Binder design against an XRE family transcriptional regulator from Nocardia

Target, the Nocardia XRE family regulator: MALSLAGKINRMIAYSHRWDEPAIDNLKIAAALTEALGRTVDPGEIAALRTGSVVEITREVAEELCALCGVTDVAYLLPVGDEDVDIDLRLQLWTLARDRGVQHVAARALTRDKLRELIADLRALPVRTR

Starting minibinder: NKFAKIVREEYVFLKPPEKFGPDLSGEEFDKLFEALKNSETDEEIKEVLKKLIEEAKKNPSLAIVLKHFKKSLPELFEEIASQ

All structures and outcomes here were computed from models of the interface, not measured.

The first candidate carried G21S and D30N. The binder's loop residue G21 grazed target R18 and W19, while D30, in helix 2, lay against target H104 and hydrogen-bonded to it. The pair was a predicted setback. N30 bonded to target Q103 and H104, but binder K19 and P22 lost hydrogen bonds. Replacing the flexible glycine may have disturbed that loop, though the lost charge at position 30 could also have mattered.

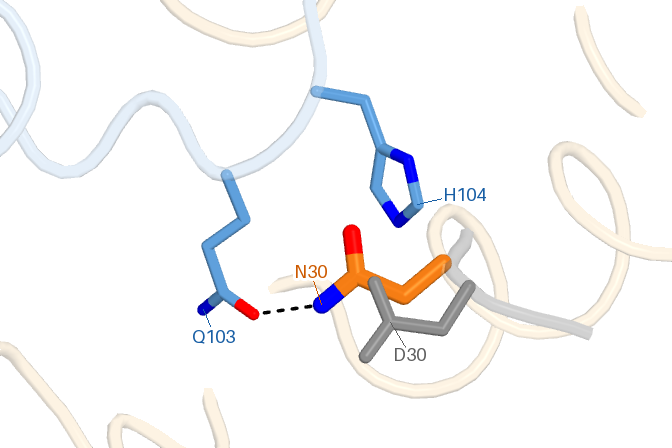
D30N beside target Q103 and H104, with the old side chain gray, the new one orange and target residues blue. Dashes in these pictures mark polar contacts in a single prediction; a bond that most other predictions lack is treated as absent in the text.

K2A and K67E changed a helix 1 lysine with no lasting target contact and a helix 4 lysine salt-bridged to target D121. The substitutions reduced predicted affinity. Neither new residue held a contact, and placing an acid near the target's aspartate was the likelier cost.

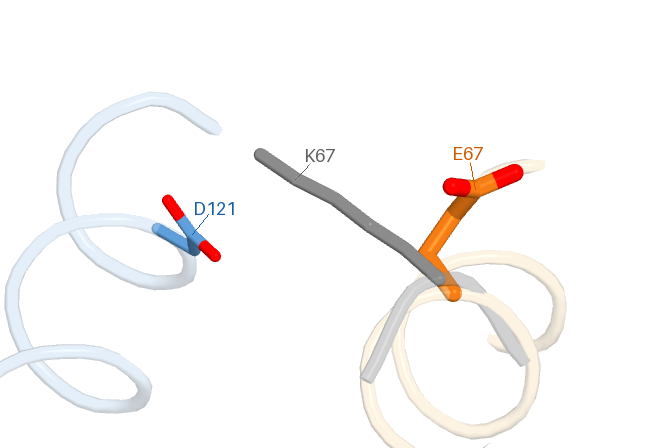
K67E beside target D121.

F13I and D23E altered a strand residue resting on target A106 and a loop residue that touched target W19 and Q103 and paired with R128. The variant was expected to bind about as well as its parent, still the starting design. I13 made only glancing contact, and E23 lost the salt bridge but hydrogen-bonded to target W19. New packing by binder L24 may have helped offset the losses.

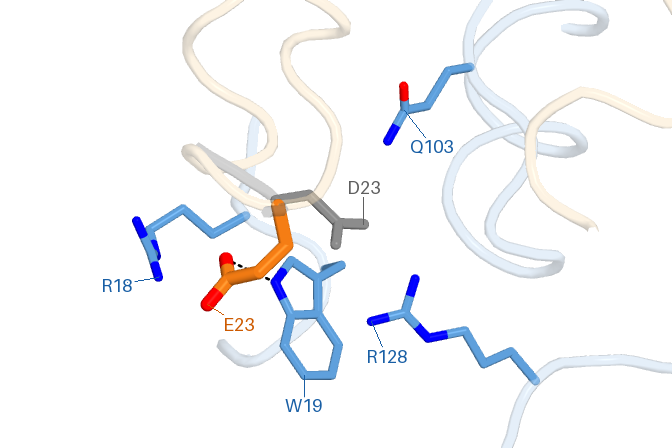
D23E among target R18, W19, Q103 and R128.

P16M replaced a loop proline lying against target W94 and Q103, and F33M a helix 2 ring against target H104 and A106. Together they seemed not to matter for modelled binding. M16 reached target R98 and formed a backbone hydrogen bond with Q103, while M33 lost target A106, so the two effects may have cancelled.

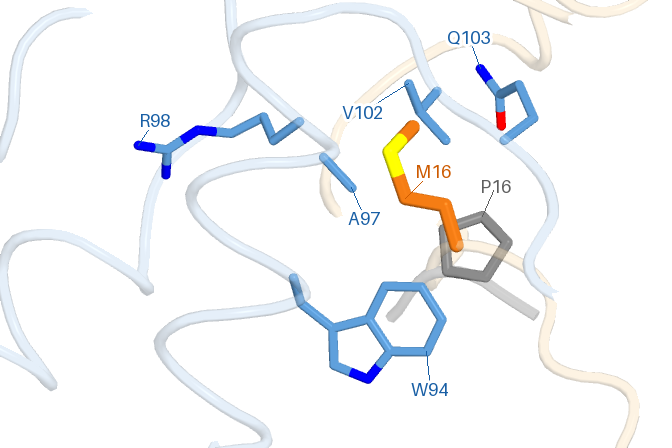
P16M with target W94, R98 and Q103.

F20L came with H68E. Loop residue F20 sat against target Y15, W94 and R98, while H68, in helix 4, hydrogen-bonded to target K114 and D121 and touched E117 and L118. The computed outcome was a gain, and this candidate became the parent. L20 kept the ring's packing partners, E68 formed a salt bridge with target K114, and binder I64 and V65 added packing. The charge pair plausibly outweighed having target E117 nearby, although neither change was tested alone.

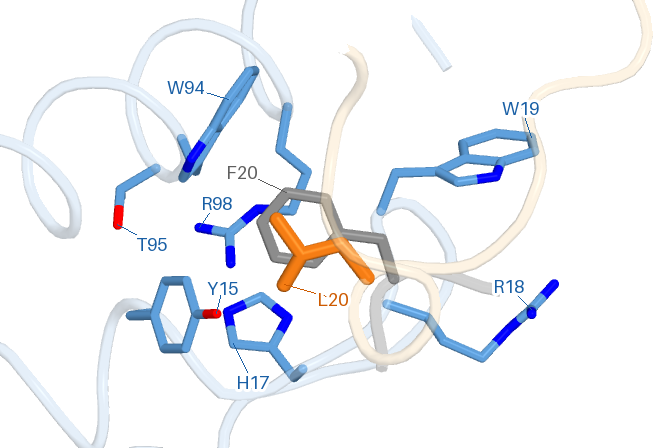
F20L among target Y15, W19, W94 and R98.

P16L revisited the proline beside target W94 and Q103, and G26A changed a helix 2 glycine that skimmed target Q103 and H104. The pair was a predicted improvement and was carried forward. L16 added target R98 and a backbone hydrogen bond with Q103, and A26 settled against that same glutamine. Leucine offers a backbone NH that proline lacks, but methionine had made the same contacts without a net gain, so the side chain's shape or the accompanying changes probably counted too.

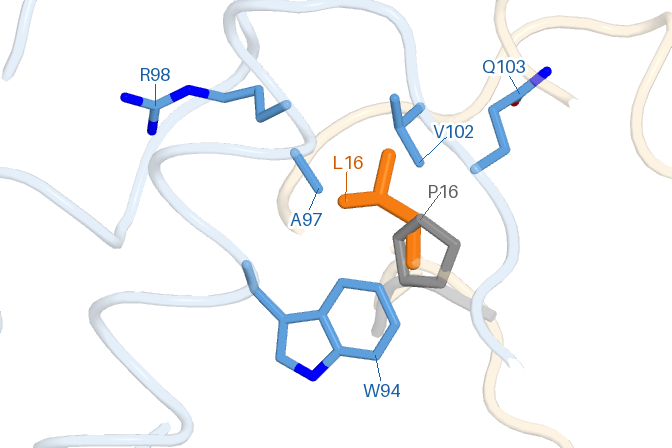
P16L with target W94, R98 and Q103.

E10I and I64V changed the helix 1 glutamate salt-bridged to target R108 and a helix 4 residue nestled against target D121, L122 and L125. The substitutions sharply reduced predicted affinity. The complex could not be modelled reliably, leaving the missing charge and the shorter hydrophobic side chain as possible causes.

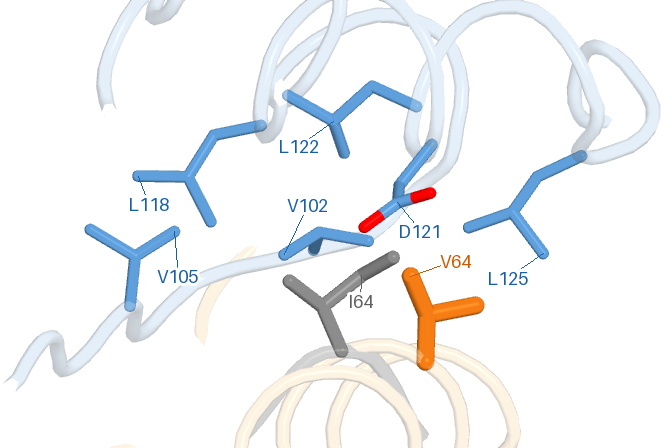
I64V laid onto the parent's pose, near target D121, L122 and L125.

V12D and F13Y both fell in the binder's strand, where V12 shared a backbone hydrogen bond with target A107 and touched L110, and F13 covered target A106. The variant was predicted to bind far less avidly than the parent. No trustworthy pose emerged. Aspartate favors strands less than valine does and suits a leucine neighbor poorly, which may have undermined the pairing.

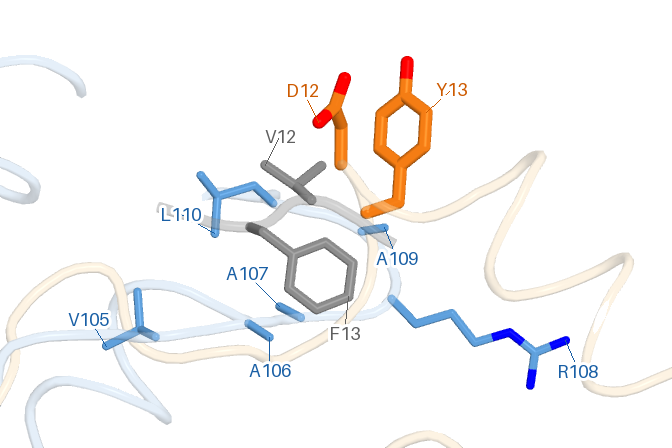
V12D and F13Y laid onto the parent's pose, along target V105 to L110.

E10D and E68V changed the glutamates paired with target R108 and K114, respectively. They appeared to hurt modelled binding. D10 kept its salt bridge and added a backbone bond to target A109, whereas V68 lost its bridge and only brushed the target. That pointed to position 68 as the likelier cost.

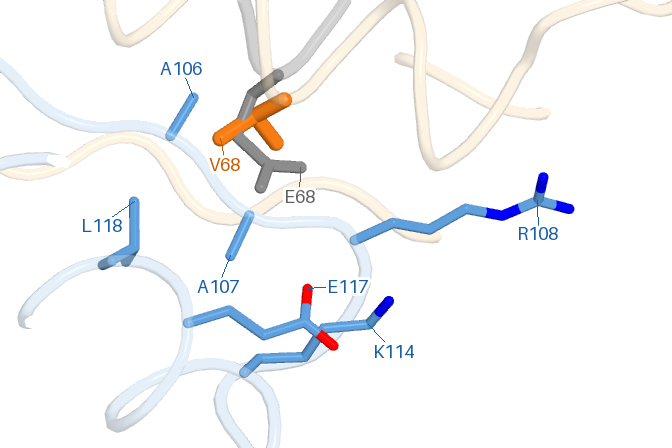
E68V near target A106, K114, E117 and L118.

L14Y and L20A changed two leucines that both touched target W94. Strand residue L14 also met target V105 and L110, and L20 met target Y15 and R98. The computed result was a large loss. Y14 kept the backbone bond to target V105 but left W94, and A20 made little contact. Reduced hydrophobic cover on the tryptophan was a likely reason.

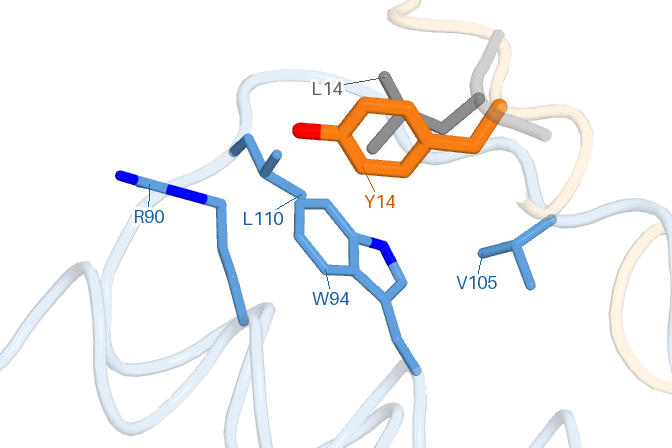
L14Y among target R90, W94, V105 and L110.

L14I and L20N replaced the same leucines around target W94. They were a major predicted setback. I14 retained only its backbone bond, and N20 touched target R98 and bonded to R128 but lost Y15 and W94. Isoleucine's earlier branching and asparagine's polarity may each have fitted this surface poorly.

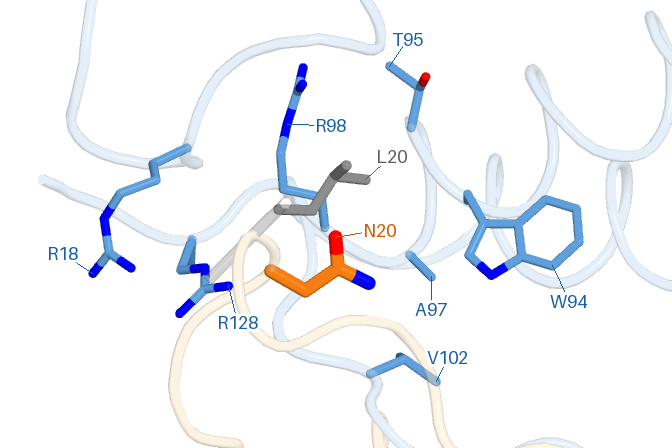
L20N near target W94, R98 and R128.

E10Y and S72R changed two partners of target R108, the salt-bridging E10 and helix 4 residue S72, which bonded to it through the backbone. The substitutions greatly lowered predicted affinity. The binder's placement was uncertain, but removing an acid and adding a positive charge beside the target's arginine could have been repulsive.

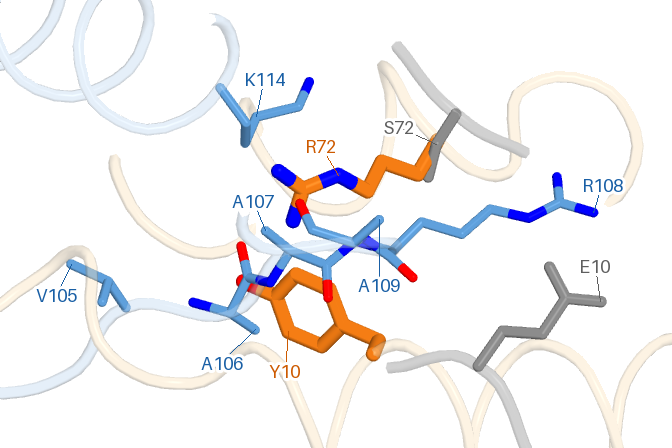
E10Y and S72R laid onto the parent's pose, around target R108.

L14P and L16M changed residues that touched target W94 and made backbone bonds to target V105 and Q103, respectively. The variant was expected to bind much more weakly than the parent, and it gave no dependable pose. Proline was the stronger suspect, since it cannot donate a backbone hydrogen bond and M16 had been tolerated earlier.

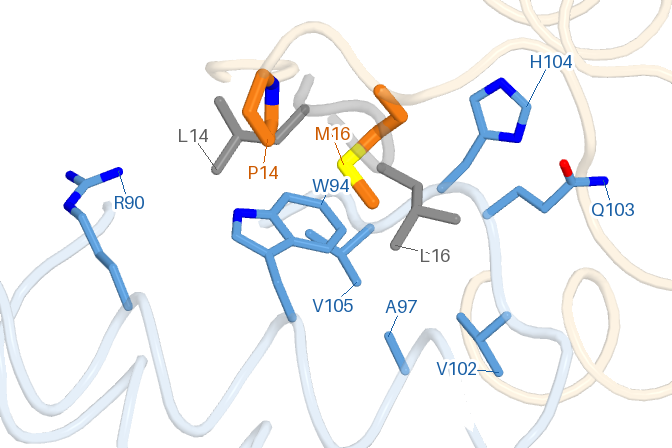
L14P and L16M laid onto the parent's pose, near target W94, Q103 and V105.

E10K and F13S changed the acid paired with target R108 and the ring over target A106. They appeared to hurt modelled binding badly. No reliable contacts could be read, though repulsion from the arginine and lost strand packing were both plausible.

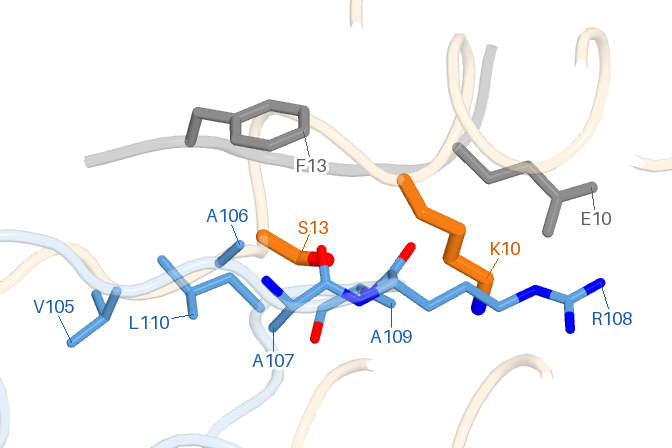
E10K and F13S laid onto the parent's pose, near target A106 and R108.

L14I and L20K returned to the leucines on target W94. The predicted outcome was a heavy loss against the parent. I14 held target V105 and L110, and K20 held target Y15 and R98, but neither packed against the tryptophan, again suggesting that this contact mattered.

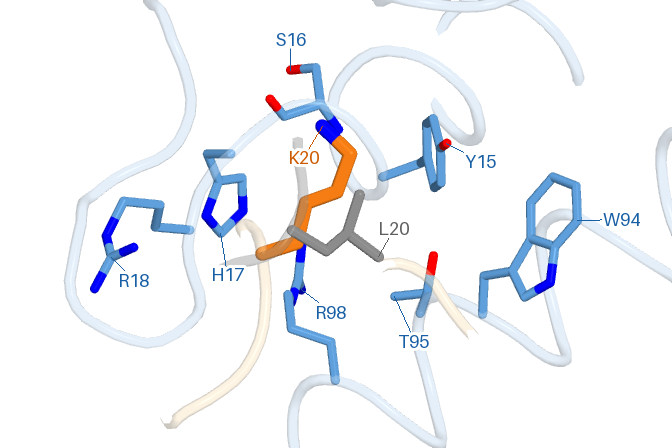
L20K among target Y15, W94 and R98.

L14I was next paired with L73Y, changing the strand leucine on target W94, V105 and L110 and a loop leucine at the fringe of target R108. This was a severe predicted setback, with no credible pose. Because binder L20 was intact, suspicion of I14 grew, although the tyrosine could have contributed.

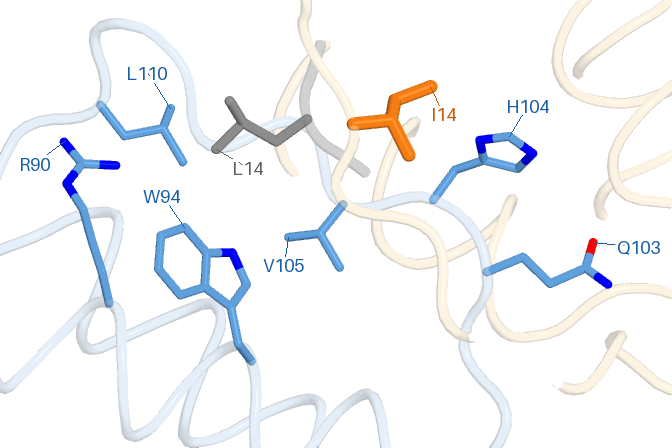
L14I with target W94, V105 and L110.

L14Q and F29Q changed that strand leucine and a helix 2 ring that grazed target H104. The substitutions cut predicted affinity steeply, and the bound arrangement was unresolved. A polar amide probably suited the hydrophobic patch poorly, and losing F29 might have loosened the binder's own fold.

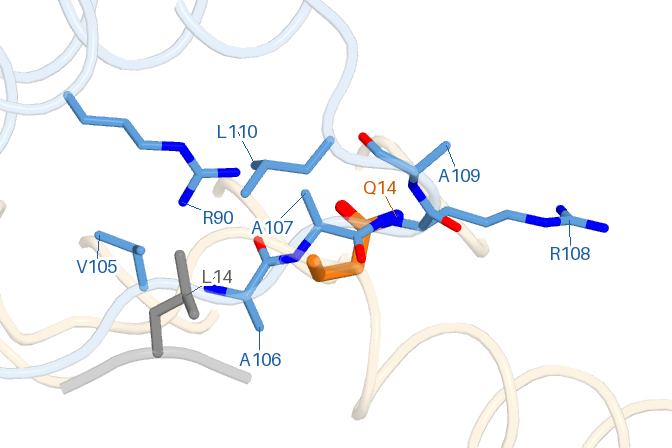
L14Q laid onto the parent's pose, near target R90, V105 and L110.

L16F and K71E changed the loop leucine on target W94, R98 and Q103 and a helix 4 lysine bridging target E117 and D121. The variant was predicted to bind far less avidly than the parent. F16 reached target L93, A97 and V105 but left R98, binder L14 lost target W94, and E71 faced the like charge of target E117. Crowding by the ring and the broken salt bridges may both have contributed.

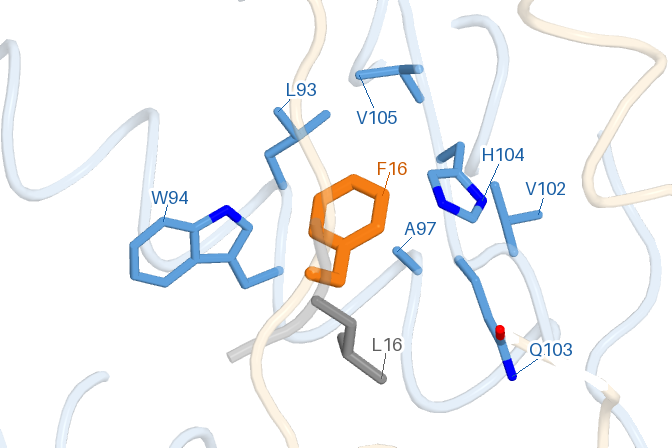
L16F among target L93, W94, A97, Q103 and V105.

The best design carried P16L, F20L, G26A and H68E. It had a confidently modelled interface and was predicted to bind far better than the start.

Final sequence: NKFAKIVREEYVFLKLPEKLGPDLSAEEFDKLFEALKNSETDEEIKEVLKKLIEEAKKNPSLAIVLKEFKKSLPELFEEIASQ

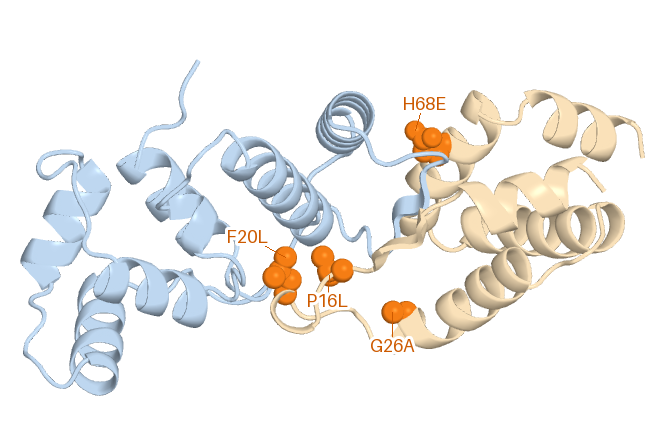
The final complex, with the target pale blue, the binder pale orange and the changed side chains as orange spheres.

The predictions favored a binder whose backbone at positions 12, 14 and 16 paired with target A107, V105 and Q103, with hydrophobic side chains at 12 and 13 and leucines at 14, 16 and 20 around target W94. Alanine at binder position 26 fitted against target Q103. Around this core they favored complementary charges: an acid at binder position 10 for target R108, glutamate at 68 for target K114, and lysines at 67 and 71 for target D121 and E117.

They disfavored every candidate that replaced binder L14, along with those that put a tiny or polar residue at 20, removed the acid at 10 or 68, or placed an acid at 12, 67 or 71. Because changes always came in pairs, each preference at a single position remained an inference.